# Fitting an antibody to the surface of YbeY

On the rRNA maturation RNase YbeY from the Parcubacteria group, several strands form a surface that mixes hydrophobic side chains with glutamates, bordered by helices and loops. Our binder, an antibody Fv, covers this patch. Every structure and outcome here is computed, and none comes from a binding experiment.

Target sequence: MKVLVESLDARLDHLKPAVKKTAIKVAGFLKQKNVYLEVCLLPTRLMNKNVLSFPAPKGFPRPDIKGRWLGEIYLNPSYIKENGENLVFMLIHGFLHLLGYMHDKKSDRIKMQNKEKELLQFLRIKL

Starting binder: VH: EVQLVESGGGLVQPGGSLRLSCAASGFTLSDYEMHWVRQAPGKGLEWVAYISVSDGSTYYADSVKGRFTISADTSKNTAYLQMNSLRAEDTAVYYCARDLNNWSDGLSLPFQLGYWGQGTLVTVSS VL: DIQMTQSPSSLSASVGDRVTITCRASQSFSFFFAWYQQKPGKAPKLLIYSGSNLQSGVPSRFSGSRSGTDFTLTISSLQPEDFATYYCQQLFSDTITFGQGTKVEIK

Binder residues are marked HC (heavy chain) or LC (light chain), and unmarked residues belong to the target. Numbering runs sequentially along each chain. Each step makes swaps in the reference, the best design so far, and is compared with it.

## Step 1: HC D105Q, LC F32M and LC S93R

HC Asp105 has no lasting target contact, LC Phe32 rests against Leu8, Leu42 and Tyr74, and LC Ser93 grazes Leu8 and Arg45. The three swaps are predicted to be advantageous and enter the reference.

LC Met32 keeps Leu8 and Tyr74, LC Arg93 brushes Leu8, Asp9 and Ala10, and HC Gln105 stays free. Positive charge may suit the neighbourhood of Asp9, but no swap can be credited alone.

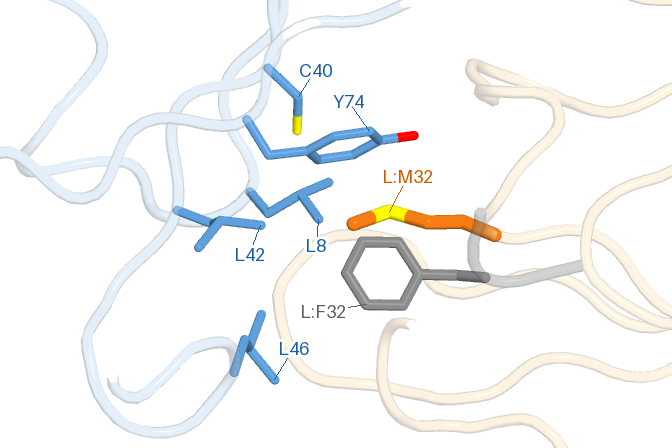
LC F32M beside Leu8, Leu42 and Tyr74, with the old side chain gray, the new one orange and target residues blue. Each close-up shows one of several predicted models, with close polar atoms joined by dashes; the text follows the consensus of the predictions, so the two can differ.

## Step 2: HC F111L and LC L91W

HC Phe111 and LC Leu91 both touch Leu46. Shrinking one while enlarging the other is expected to hurt.

LC Trp91 reaches Leu8 as well as Leu46, but HC Leu111 disengages and HC Leu109 leaves Phe54 and Tyr74. New hydrogen bonds to Arg45 and Asn48 apparently cannot repay the lost packing.

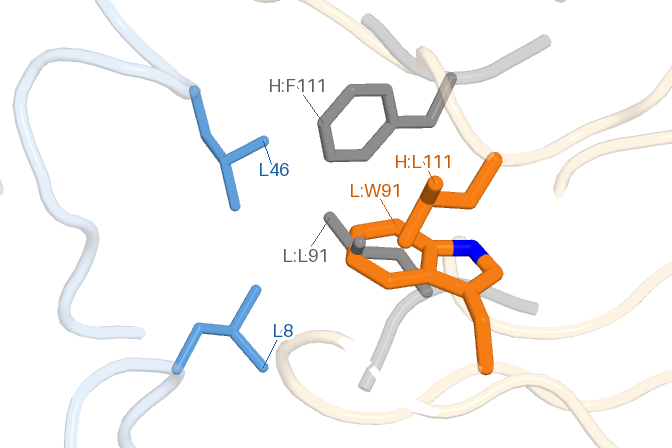
LC L91W and HC F111L with Leu8 and Leu46.

## Step 3: LC F31Y, LC M32F and LC F92Y

LC Phe31 lies against Phe54, Glu72 and Tyr74, its backbone hydrogen-bonded to Glu72. LC Met32 touches Leu8 and Tyr74, while LC Phe92 skims Leu8. The combination scores below the reference.

LC Tyr31 trades Glu72 for Leu52, LC Phe32 regains Leu42, and LC Tyr92 still skims Leu8. HC Trp103 and HC Leu109 lose hydrophobic contacts, which may contribute.

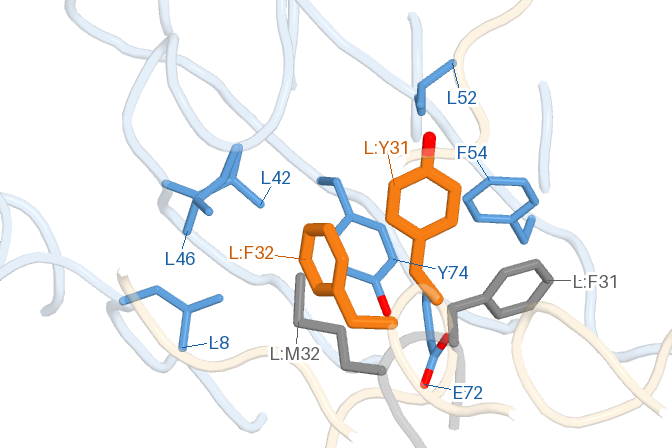
LC F31Y and LC M32F among Leu8, Leu42, Phe54, Glu72 and Tyr74.

## Step 4: LC F31Y

This swap alone adds a hydroxyl to the ring that meets Phe54, Glu72 and Tyr74. The result is a predicted loss.

The backbone of LC Tyr31 bonds to both Glu72 and Tyr74, but packing against Glu72 disappears. The hydroxyl may force a less comfortable ring position.

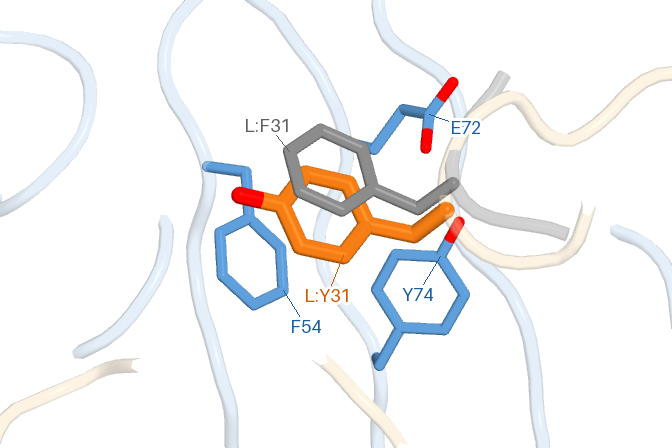
LC F31Y with Phe54, Glu72 and Tyr74.

## Step 5: LC F31W

Tryptophan now replaces the same phenylalanine beside Phe54, Glu72 and Tyr74. It is predicted to be harmful.

LC Trp31 keeps both aromatic partners but loses Glu72, and HC Trp103 leaves Met47. A larger ring seems to offer nothing extra here.

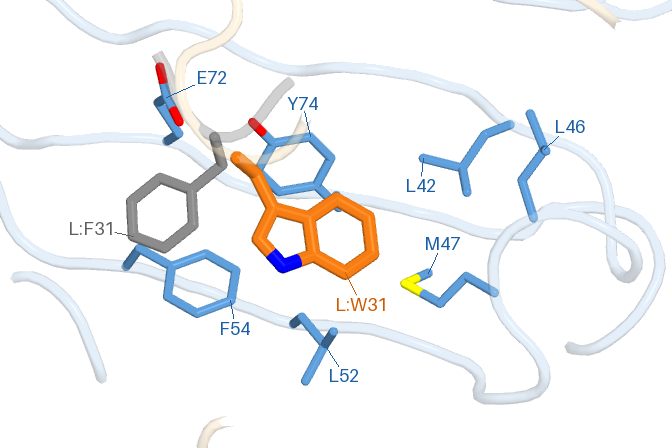
LC F31W near Met47, Phe54, Glu72 and Tyr74.

## Step 6: LC F31R and LC F92Y

LC Phe31 again starts against Phe54, Glu72 and Tyr74, with LC Phe92 just reaching Leu8. This pair scores above the reference, and both swaps are kept.

LC Arg31 retains both aromatic partners and forms a salt bridge with Glu72, while LC Tyr92 has no stable contact. Elsewhere, HC Tyr50 bonds to Arg45 and the HC Ser108 backbone to Leu46. Arginine plausibly suits this site because it can lie along rings while pairing with an acid, although it is not tested alone.

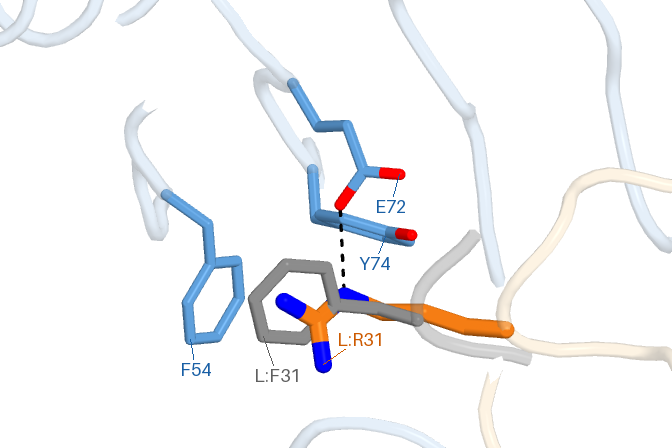
LC F31R with Phe54, Glu72 and Tyr74.

## Step 7: LC F29E and LC S52Y

LC Phe29 covers Leu4, Glu6, Glu38, Val39 and Cys40 on the strands, and LC Ser52 touches Phe60. The swaps bring a large predicted loss.

LC Glu29 retains only Glu6, while LC Tyr52 adds Pro57. The likely problem is replacing a well-seated ring with an acid near two target glutamates.

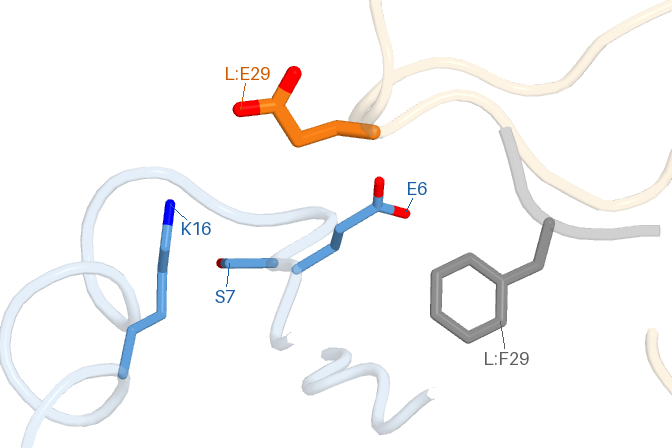
LC F29E near Glu6, Ser7 and Lys16, with the old binder overlaid on the new pose.

## Step 8: LC S52F and LC R93M

LC Ser52 meets Phe60. In the current reference, LC Arg93 lies along Leu8, Asp9 and Ala10 and forms a salt bridge with Asp13. Replacing both is expected to hurt.

LC Phe52 adds Pro57. LC Met93 preserves the packing but cannot pair with Asp13, suggesting that the charge matters.

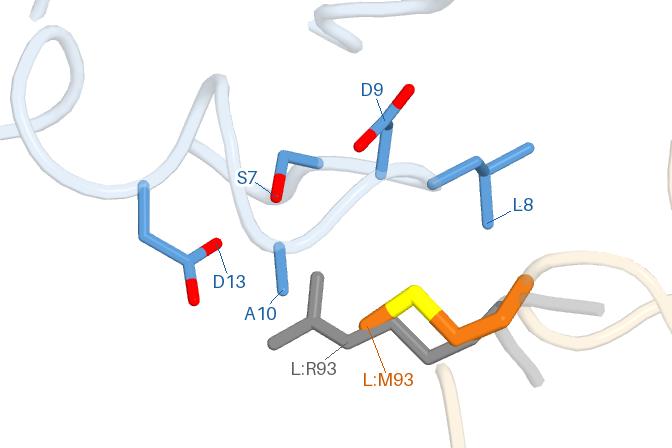
LC R93M beside Leu8, Asp9, Ala10 and Asp13.

## Step 9: LC Q27D, LC R31P and LC R93F

LC Gln27 touches Glu6, while LC Arg31 and LC Arg93 pair with Glu72 and Asp13 respectively. These swaps are predicted to be severely damaging.

The modelled pose is too uncertain to reveal contacts. Removing two positive charges and adding a negative one probably clashes with this acidic surface.

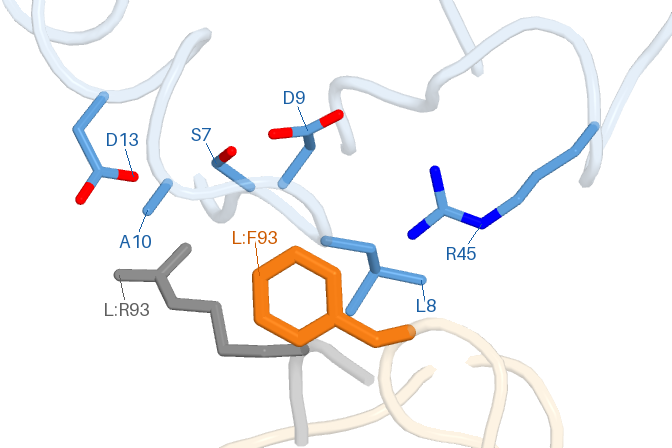
LC R93F with Leu8, Asp9, Asp13 and Arg45.

## Step 10: HC G106A and LC R31V

HC Gly106 lightly contacts Leu46 through Lys49 and Leu52, and LC Arg31 engages Phe54, Tyr74 and Glu72. The variant scores below the reference.

LC Val31 keeps both rings but has only a backbone bond to Glu72. HC Ala106 grazes Lys49, and HC Ser108 releases Leu46. Either the missing salt bridge or the disturbed HC loop could be responsible.

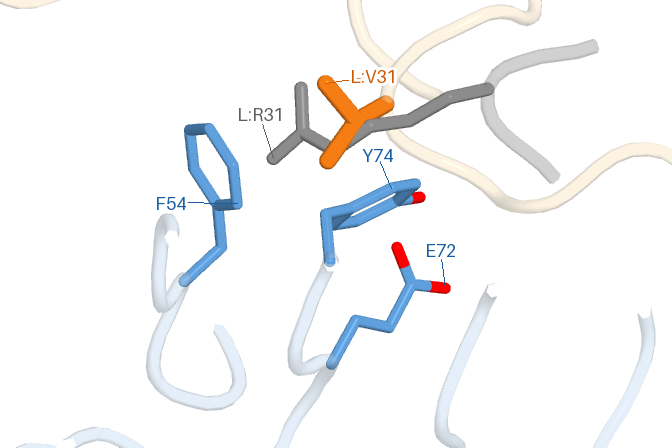
LC R31V with Phe54, Glu72 and Tyr74.

## Step 11: LC Q27R and LC R93V

LC Gln27 sits against Glu6, and LC Arg93 spans Leu8 to Ala10 while pairing with Asp13. Relocating the arginine is predicted to be harmful.

LC Arg27 bridges to Glu6 and Asp13 but approaches the positive Lys16. LC Val93 makes backbone bonds to Leu8 and Arg45, yet packs only against Asp9. Repulsion and reduced packing may outweigh the new bonds.

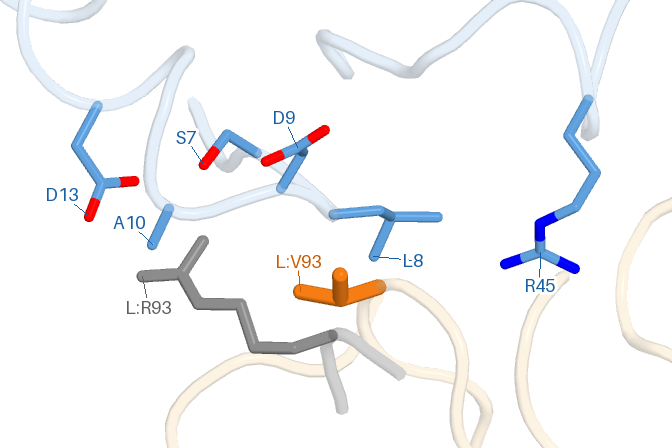
LC R93V near Leu8, Asp9, Asp13 and Arg45.

## Step 12: LC Q27I, LC G51M and LC S52R

LC Gln27 contacts Glu6, while LC Ser52 rests on Phe60 and LC Gly51 just reaches it. Together the swaps give a predicted loss.

LC Ile27 moves to Leu8, LC Met51 meets Phe60, and LC Arg52 adds Pro57 and a bond to the Lys58 backbone. Although LC Ser30 loses Phe60, the contacts do not clearly explain the result.

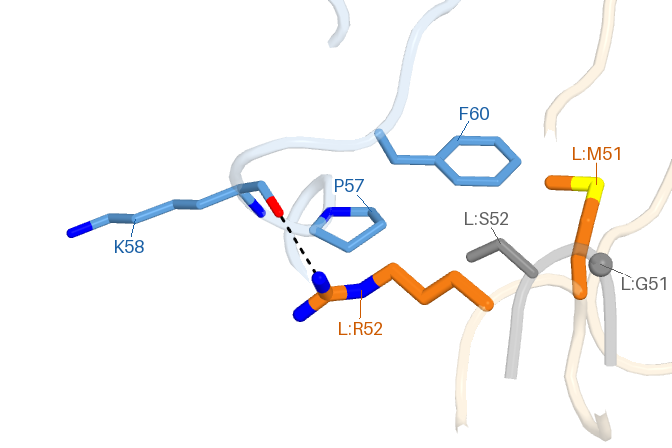
LC S52R and LC G51M beside Pro57, Lys58 and Phe60.

## Step 13: LC F29K and LC D94E

LC Phe29 occupies the strand patch around Leu4, Val39 and Cys40, and LC Asp94 forms a salt bridge with Arg45. This pair is expected to hurt badly.

LC Lys29 holds only Glu6 and sits near Lys16. LC Glu94 keeps the bridge but approaches Asp9. With either charge at LC position 29 shedding most of the patch, losing the ring is the likeliest shared cause.

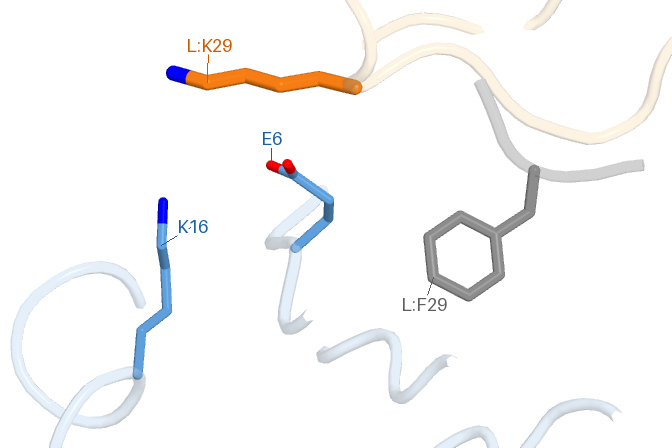
LC F29K near Glu6 and Lys16, with the old binder overlaid on the new pose.

## Step 14: HC D99A

HC Asp99, at the base of CDR-H3, has no persistent target contact. Swapping it for alanine is predicted to be helpful, and this becomes the reference.

HC Ala99 also stays off the target, though LC Phe29 regains Tyr74. Direct contacts do not explain the gain; altered loop shape or reduced negative charge might.

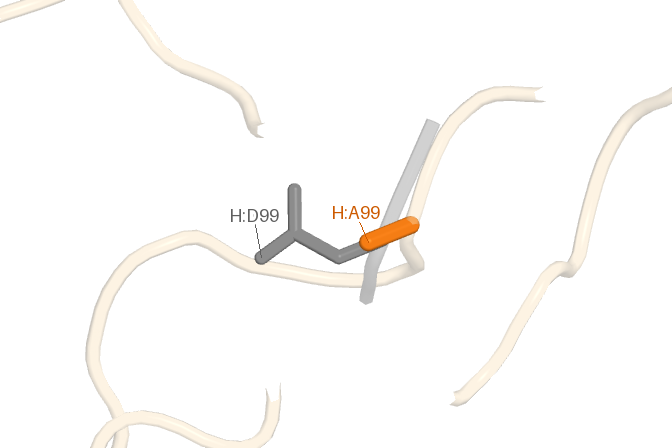
HC D99A, with no target residue close enough to draw.

## Step 15: HC W103Y

HC Trp103 lies across Leu46, Met47 and Asn48. Tyrosine is predicted to be tolerated, scoring about level, so the reference keeps tryptophan.

HC Tyr103 only brushes Asn48, and HC Gly106 loses its backbone bond to that residue. These contacts may contribute little overall.

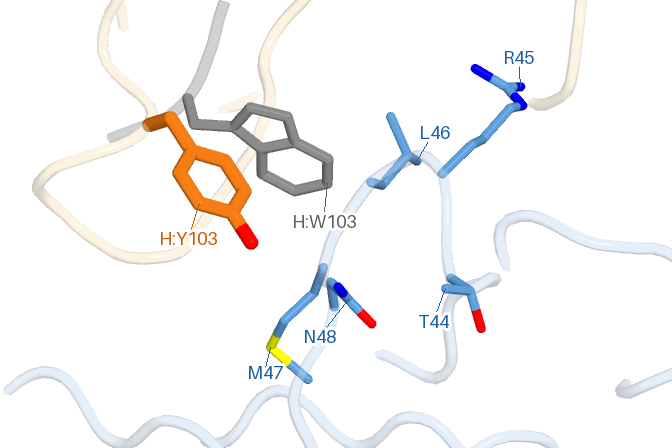
HC W103Y beside Leu46, Met47 and Asn48.

## Step 16: HC S108P and LC D94E

HC Ser108 touches Leu46 and shares a backbone hydrogen bond with it, while LC Asp94 pairs with Arg45. The swaps are predicted to be damaging.

HC Pro108 loses that bond, and HC Trp103 loses its packing. LC Glu94 again keeps Arg45 but nears Asp9. Proline's rigid backbone, repulsion between the acids, or both may be at work.

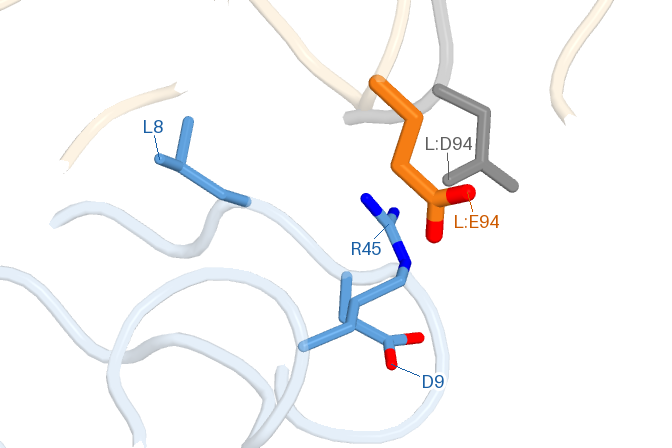
LC D94E with Leu8, Asp9 and Arg45.

## Step 17: HC S108I and LC R31P

HC Ser108 holds Leu46, and LC Arg31 meets Phe54, Tyr74 and Glu72. This design scores far below the reference.

HC Ile108 shifts to Met47 and Tyr74, while LC Pro31 touches Leu8 and Tyr74. Both the backbone bond and the salt bridge vanish, and other lost contacts with Leu8 and Phe60 suggest a wider rearrangement.

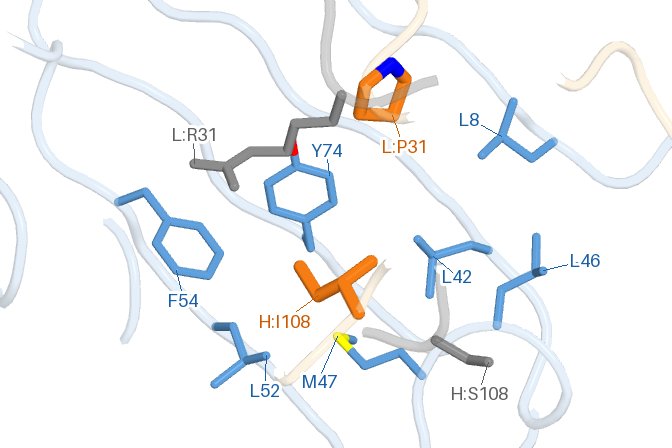
HC S108I and LC R31P among Leu8, Leu46, Met47, Phe54 and Tyr74, with the old binder overlaid on the new pose.

## What YbeY wants from a binder

The best design comes from step 14 and carries HC D99A and D105Q with LC F31R, F32M, F92Y and S93R. It scores far above the start, with a confidently predicted interface.

Final binder: VH: EVQLVESGGGLVQPGGSLRLSCAASGFTLSDYEMHWVRQAPGKGLEWVAYISVSDGSTYYADSVKGRFTISADTSKNTAYLQMNSLRAEDTAVYYCARALNNWSQGLSLPFQLGYWGQGTLVTVSS VL: DIQMTQSPSSLSASVGDRVTITCRASQSFSRMFAWYQQKPGKAPKLLIYSGSNLQSGVPSRFSGSRSGTDFTLTISSLQPEDFATYYCQQLYRDTITFGQGTKVEIK

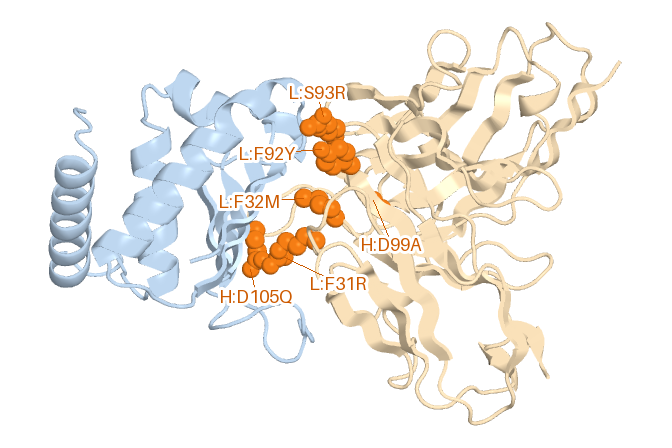
The final complex, with the target pale blue, the binder pale orange and side chains changed from the start as orange spheres.

The predictions favor an aromatic ring at LC position 29, over the strands around Leu4 and Cys40. Around it they favor matched charges: LC Arg31 reaching Glu72 alongside Phe54 and Tyr74, LC Arg93 reaching Asp13, and the short LC Asp94 meeting Arg45. Most of these preferences are inferred from combined swaps.

In CDR-H3 they favor alanine over aspartate at HC position 99 and appear to prefer small residues, HC Gly106 and HC Ser108, where the backbone bonds to Asn48 and Leu46. HC position 103 accepts either tryptophan or tyrosine. HC Leu107 supplies hydrophobic packing, and LC framework residues 65 to 68 hold the loop from Phe60 to Asp64, though none of these is varied.

The predictions disfavor charge at LC position 29, larger rings or proline at LC position 31, and giving up either introduced arginine. Bulkier side chains at LC position 52 add contacts, but no design carrying one scores above its reference.